Changing a minibinder against the stress response protein NhaX

The target, the bacterial protein NhaX or one domain of it: MMRTILLAADGSDPARRAAKWAGDLAAKYDAELVIAHVLVNRKIPEALRRMAEIEHLVEPQPRVRVEPAVGLQLAPVEDVDARLIALLGEKILQDAEMLAREQGAKRVRSLALEGEPAEALVACASQIDADLVVMGRRGLGELGALLLGSVSHKMIQLAPCPVLTVK

The starting binder, 78 residues long: HESEEEYEENFKLALELLEKLIEQFGADEPEELKARFKKYFEELGAEEFIEFLKSVLENDDGGNFNRMQQYARIRKNQ

Predicted starting complex, target first:
Amino acid sequence: MMRTILLAADGSDPARRAAKWAGDLAAKYDAELVIAHVLVNRKIPEALRRMAEIEHLVEPQPRVRVEPAVGLQLAPVEDVDARLIALLGEKILQDAEMLAREQGAKRVRSLALEGEPAEALVACASQIDADLVVMGRRGLGELGALLLGSVSHKMIQLAPCPVLTVK
Amino acid sequence: HESEEEYEENFKLALELLEKLIEQFGADEPEELKARFKKYFEELGAEEFIEFLKSVLENDDGGNFNRMQQYARIRKNQ
Repeated sequence: MMRTILLAADGSDPARRAAKWAGDLAAKYDAELVIAHVLVNRKIPEALRRMAEIEHLVEPQPRVRVEPAVGLQLAPVEDVDARLIALLGEKILQDAEMLAREQGAKRVRSLALEGEPAEALVACASQIDADLVVMGRRGLGELGALLLGSVSHKMIQLAPCPVLTVK
Repeated sequence: HESEEEYEENFKLALELLEKLIEQFGADEPEELKARFKKYFEELGAEEFIEFLKSVLENDDGGNFNRMQQYARIRKNQ
């Protein structure tokens, strides 16, 4: 009996379509929908950071040189990449929740996970006792020509329950 | 300090690179991305923006291309 559905969301268009499928299934089975996004700690290219500033997703940072012996008015440069990753993750989760609720899902909660995406998602699926994992067939950072993304491939092999991949 | 001719040549090159990225990696809303393209080109400057697009193509970096698309999409939803 389907009681808990895990949706893996990464903001890609397949993942957004997966959110609609997961929302519909959650509504039809009266299941809890848990939406998870894995925050991947990686360096953001300067051009992308500046584009985020242009789009007003983050505030422009003053250019500061952090020197070990200087502690006056200049704070150390914060981890802007981590803040941007977290901000986009929040938006990805909010968008996925909106899409799922539009399909009738009623019991929805969101989780931000850390670590290697497949390992984090497998651990999450086990911890929540998921009956089904729903995810996009490919995610961000994968070529459009690939039939199956690396994360979805690992989930099919390792998840403790059935996996539904959505094109 | 870019001349008018230099601007047009760089803009054409950047557009050609964008079209190649859309063809290679796909774009669900390519007109929305193109609508933001000119602003990125002007505010980053032609050199930096072209270098970014080339780097994405050369390194098969669809993830950074998709992040650029997501920034444009998130703005639309605000």

The site centred on a target helix carrying nonpolar A47, L48, M51 and I54 alongside charged R50 and E55. Beside it lay R42, a second helix with L88, K91 and I92, and the stretch from D10 to R17. The binder faced these mainly with its second, third and fourth helices. All structures and binding effects described here came from computation, not experiment.

Trial 1 made the change K39->R, at a lysine in the binder's second helix that lay against the target's I54. The variant was expected to bind about as well as the start, which was retained. Arginine only grazed I54, suggesting that this contact mattered little.

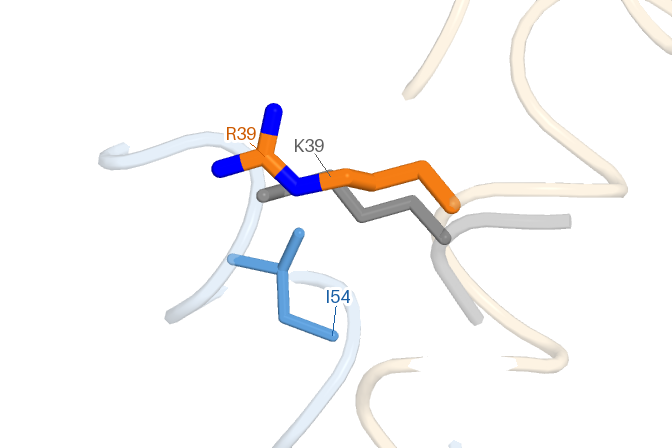
K39->R beside the target's I54, with the old side chain gray, the new one orange and target residues blue. Dashes in these pictures mark polar contacts in a single prediction; some don't hold up in repeat predictions, and the text doesn't count them.

Trial 2 combined Y40->W + Q70->N + Y71->L. Y40 had covered the target's M51, I54 and E55, Q70 had hydrogen-bonded to the G11 backbone, and Y71 had touched L48, M51, A52, L57 and L88. The result was expected to be a stronger binder and became the best design so far. Tryptophan preserved tyrosine's contacts, including a hydrogen bond to E55, while asparagine lost the G11 bond and leucine touched only M51, A52 and L88. These contacts did not explain the gain, and no single change could be credited.

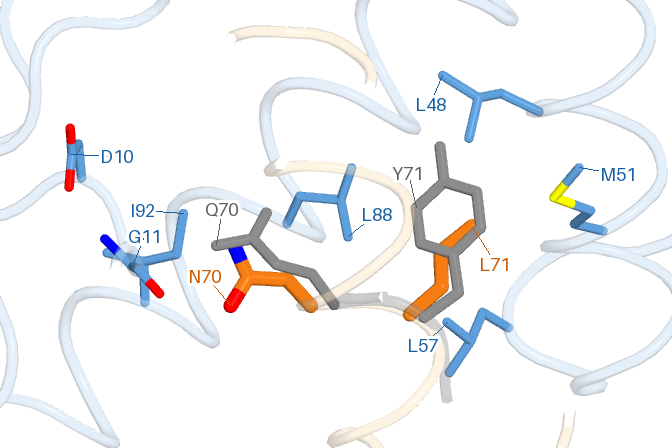
Y71->L and Q70->N near the target's G11, L48, M51, L57 and L88.

Trial 3 tried W40->Y + R67->I + N70->Q. W40 had rested on the target's M51, I54 and E55, R67 had lain against I44, L48 and L88, and N70 had brushed D10, G11 and I92. By the score it was level with the best design so far, and it was set aside. Tyrosine matched tryptophan's contacts, glutamine touched little, and isoleucine reached L48 and L88 but missed I44. Opposing effects may have cancelled.

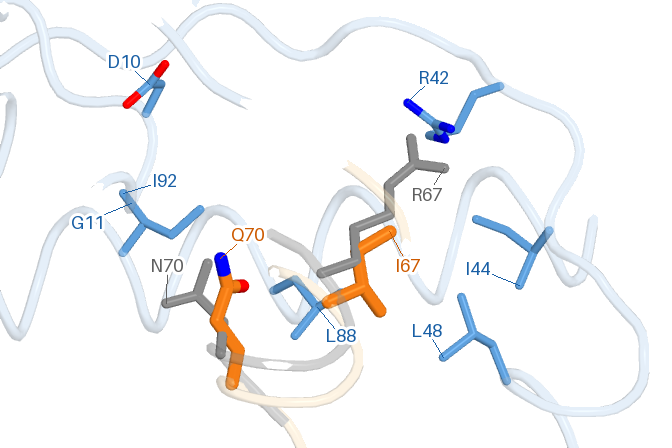
R67->I and N70->Q near the target's G11, I44, L48 and L88.

Trial 4 changed only R67->M, where the fourth helix met the target's I44, L48 and L88. By the model, this design was far more likely to bind, and it was carried forward. Methionine occupied the same patch, while the binder's N64 and N70 gained hydrogen bonds to the target's R42 and G11 backbone. A long, uncharged chain probably suited this greasy surface better than a positive charge near R42. Isoleucine had also removed the charge, but it was shorter and had come with other changes.

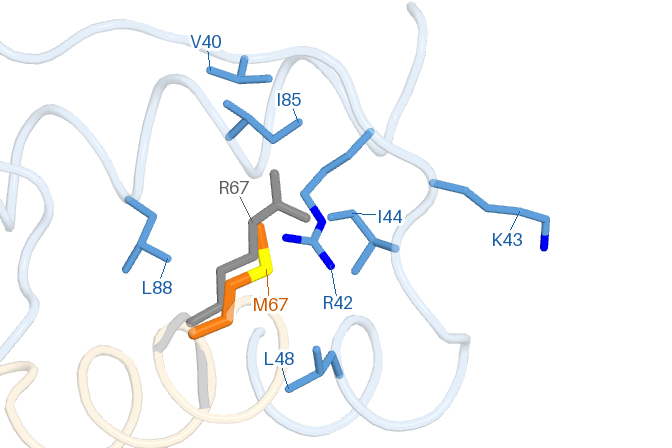
R67->M among the target's R42, I44, L48 and L88.

Trial 5 introduced E48->M + G63->E + R75->G. The binder's E48 had formed a salt bridge with the target's R50, G63 had barely reached R42, and R75 had no lasting contact. The combination was superior by the score and became the best design so far. M48 settled against the target's E46 and A47, E63 paired with R42 and touched L140, and G75 skimmed E55. The new charge pair was a plausible contributor, though the trial did not isolate it.

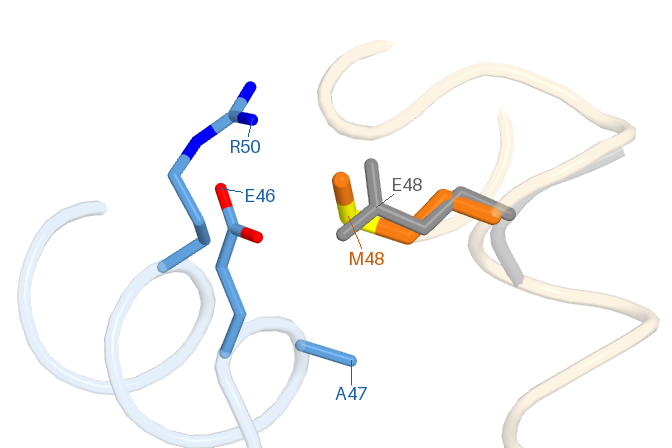
E48->M beside the target's E46, A47 and R50.

Trial 6 made M68->E, at a fourth-helix methionine in light contact with the target's L48 and M51. The variant was far less likely to bind, by the model, and was dropped. No reliable bound arrangement emerged, so its contacts could not be read. A carboxylate beside these nonpolar residues would probably lose water without gaining a partner.

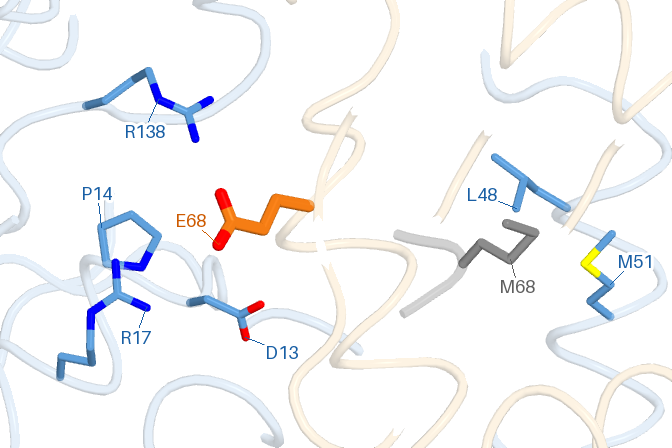
M68->E laid onto the earlier design's pose, with the target's L48 and M51.

Trial 7 tested F52->L in the third helix, where the ring had covered the target's P45, A47, L48 and M51. Predicted binding was essentially unchanged, and phenylalanine stayed. Leucine held on to A47 and L48, so a smaller nonpolar side chain seemed sufficient.

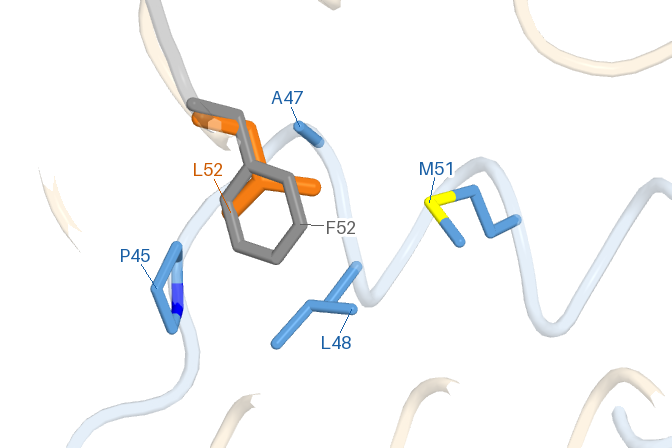
F52->L against the target's P45, A47, L48 and M51.

Trial 8 made W40->M, replacing the ring that lay across the target's M51 and I54 and hydrogen-bonded to E55. This was expected to be a weaker binder and was not kept. Methionine still touched M51 and E55 but lost I54 and the hydrogen bond. Tryptophan and tyrosine both offer a broad ring with a hydrogen-bond donor, which probably suited this partly polar surface.

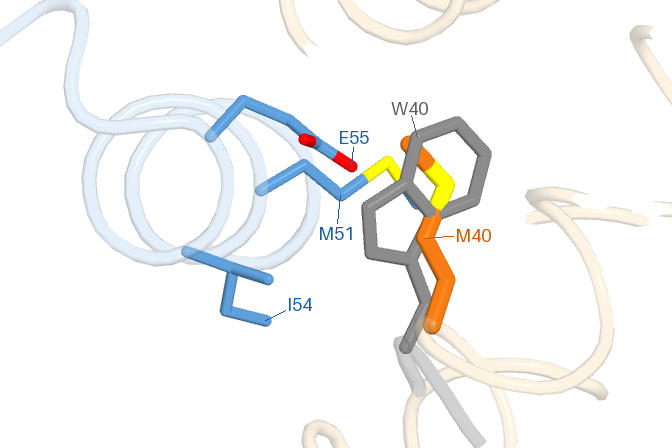
W40->M beside the target's M51, I54 and E55.

Trial 9 joined K39->R + E43->K + E63->G. K39 and E43 had both leaned on the target's I54, E43 had a backbone hydrogen bond with R50, and E63 had paired with R42. The score rated it far inferior, so it was discarded. R39 and K43 preserved the old contacts, with R39 adding a bond to the I54 backbone, but G63 lost the salt bridge. Since K39->R alone had been neutral, suspicion fell on that loss and on the new positive charge near the target's R50.

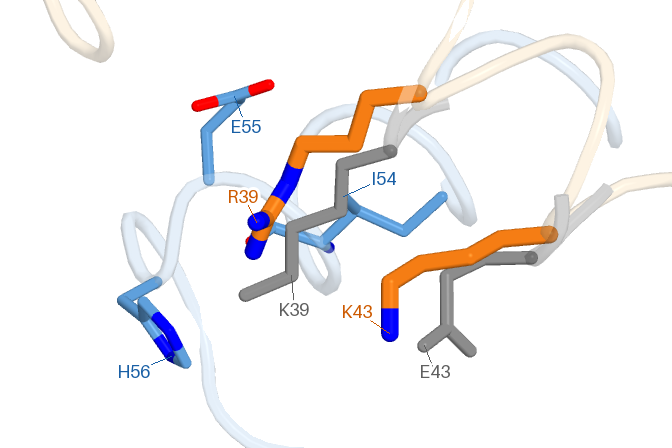
E43->K and K39->R near the target's I54, E55 and H56.

Trial 10 applied W40->L + L44->I + E63->R. W40 had spanned the target's M51, I54 and E55, L44 had touched A47, R50 and M51, and E63 had paired with R42. A much weaker binder was expected, and none of the changes was kept. L40 touched only M51, isoleucine shifted from A47 toward I54, and R63 put a like charge beside R42. The lost ring and the repulsion could both have contributed.

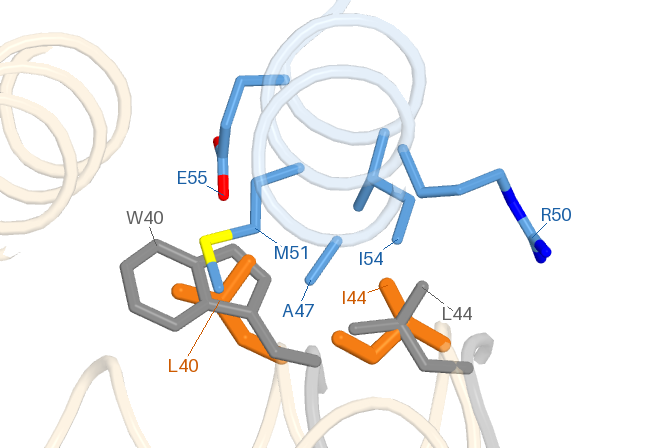
L44->I and W40->L along the target's A47, R50, M51, I54 and E55.

Trial 11 changed N70->Y, at an asparagine hydrogen-bonded to the target's G11 backbone. The model made binding much less likely, and asparagine remained. Tyrosine lay against G11 and I92 without that bond, and the binder's Q69 lost its bond to the target's D13. The ring was probably too bulky for a spot that had accommodated both asparagine and glutamine.

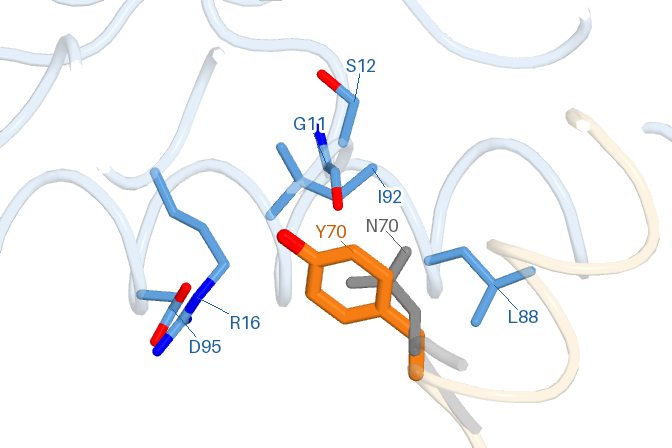
N70->Y near the target's G11, S12, L88 and I92.

Trial 12 brought together G62->N + E63->Q + Q69->Y. G62 had grazed the target's G141, E63 had paired with R42, and Q69 had hydrogen-bonded to D13. This design was inferior by the score and was left behind. N62 brushed R138 and Y69 still bonded to D13, but Q63 touched R42 without a salt bridge. The binder's N66 also lost hydrogen bonds to the target's D10 and S12 backbone. Either loss might have accounted for the decline.

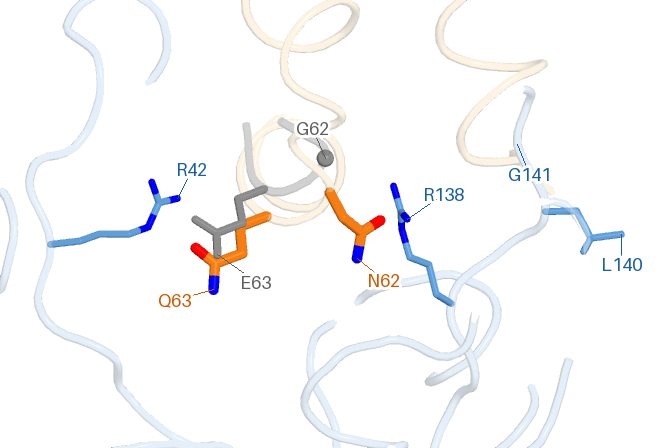
E63->Q and G62->N near the target's R42, R138, L140 and G141.

Trial 13 tried F25->M + F52->I + G75->S. F25 had no persistent target contact, F52 had covered the target's P45, A47, L48 and M51, and G75 had skimmed E55. By the model it was about as likely to bind as the best design so far, which stood. M25 and S75 remained peripheral, while I52 retained P45 and A47. Position 52 again appeared tolerant of a smaller nonpolar residue.

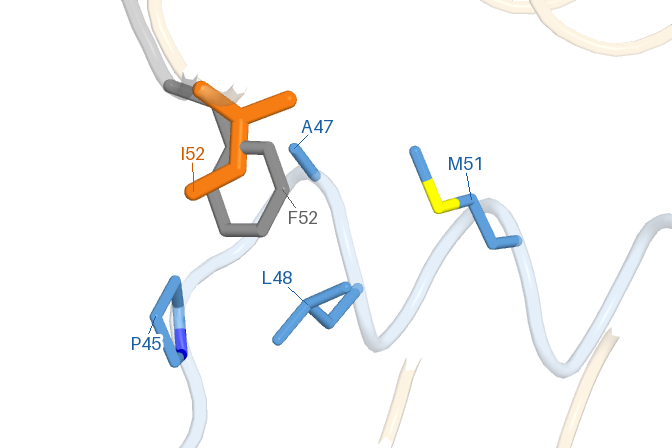
F52->I against the target's P45, A47, L48 and M51.

Trial 14 combined D60->N + E63->R + N70->Y. D60, in a loop, had barely met the target's L143, E63 had paired with R42, and N70 had bonded to the G11 backbone. The variant was expected to be a far weaker binder and was rejected. N60 rested on L143, R63 lay against R42, and Y70 moved over to hydrogen-bond with the backbone of K91 and I92. N70->Y had been very costly alone, so the others' share was unclear.

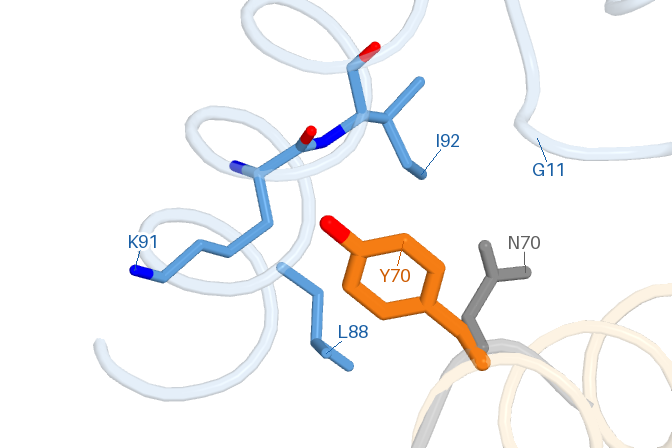
N70->Y with the target's G11, L88, K91 and I92.

Trial 15 made A27->S + K39->V + N64->A. A27 had brushed the target's D13, K39 had leaned on I54, and N64 had hydrogen-bonded to R42 while touching P45 and L48. The score showed no real difference, and the changes were not adopted. All three new residues made only faint contact. The N64 bond seemed dispensable, perhaps because the binder's D61 gained a salt bridge with the target's R42.

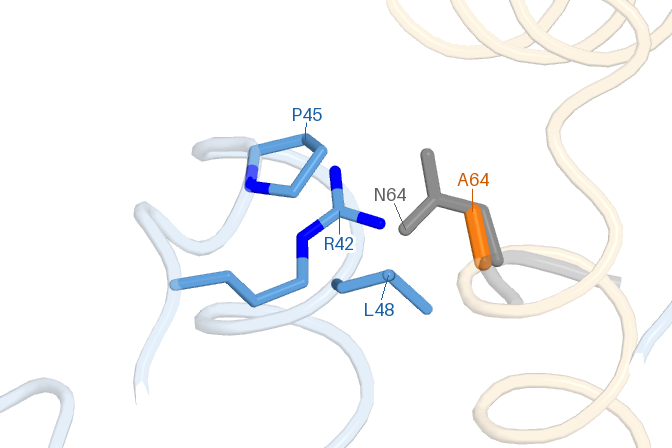
N64->A near the target's R42, P45 and L48.

Trial 16 introduced D28->Y + R36->K + I74->M. D28, in a loop, had formed a salt bridge with the target's R17, R36 had one with E55, and I74 had touched L57 and K91. Binding became far less likely by the model, and the variant was dropped. K36 preserved its bridge and M74 added L88, while Y28 gave up R17 for R16 and K20. Losing an acid beside these basic residues was a plausible but unisolated cause.

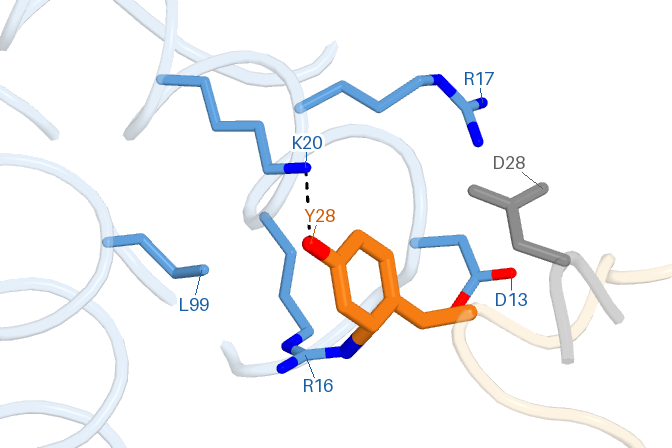
D28->Y near the target's D13, R16, R17 and K20.

Trial 17 tested L44->R, at the second-helix leucine lying on the target's A47, R50 and M51. It proved inferior by the score, so leucine stayed. Arginine made no lasting contact, probably because its charge suited neither the nonpolar surface nor the neighbouring R50.

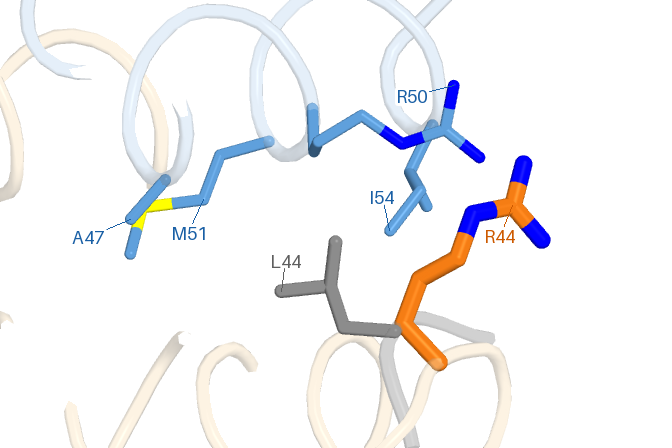
L44->R beside the target's A47, R50, M51 and I54.

The best design overall came from trial 5 and carried Y40->W + E48->M + G63->E + R67->M + Q70->N + Y71->L + R75->G. It was expected to be a far stronger binder than the start, and its interface was predicted with confidence.

Its sequence: HESEEEYEENFKLALELLEKLIEQFGADEPEELKARFKKWFEELGAEMFIEFLKSVLENDDGENFNMMQNLARIGKNQ

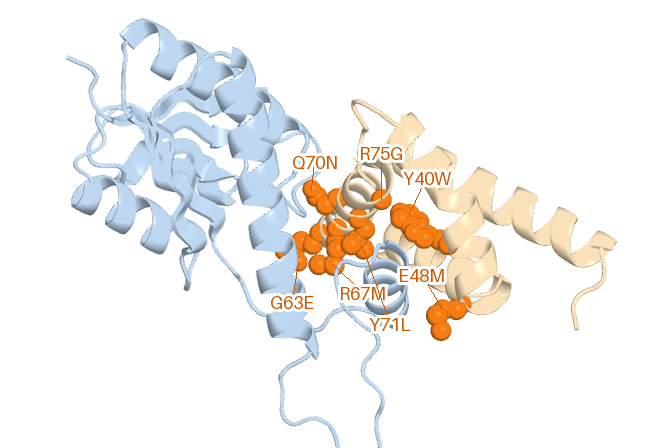
The final complex, with the target pale blue, the binder pale orange and side chains that differ from the start as orange spheres.

The predictions favored a nonpolar core over the target's I44, A47, L48, M51 and L88. On the binder, this meant methionine at 67, the clearest single gain, with leucine at 44, methionine at 68 and a nonpolar residue of flexible size at 52. Position 40 did best with a ring able to hydrogen-bond to the target's E55, and position 70 with a small amide beside G11. Acids at 63 and 28, facing the target's R42 and R17, also appeared favored, although that evidence came only from combined changes. Position 39 was permissive. The predictions argued against arginine at 44 or 67, glutamate at 68, tyrosine at 70 and giving up the ring at 40.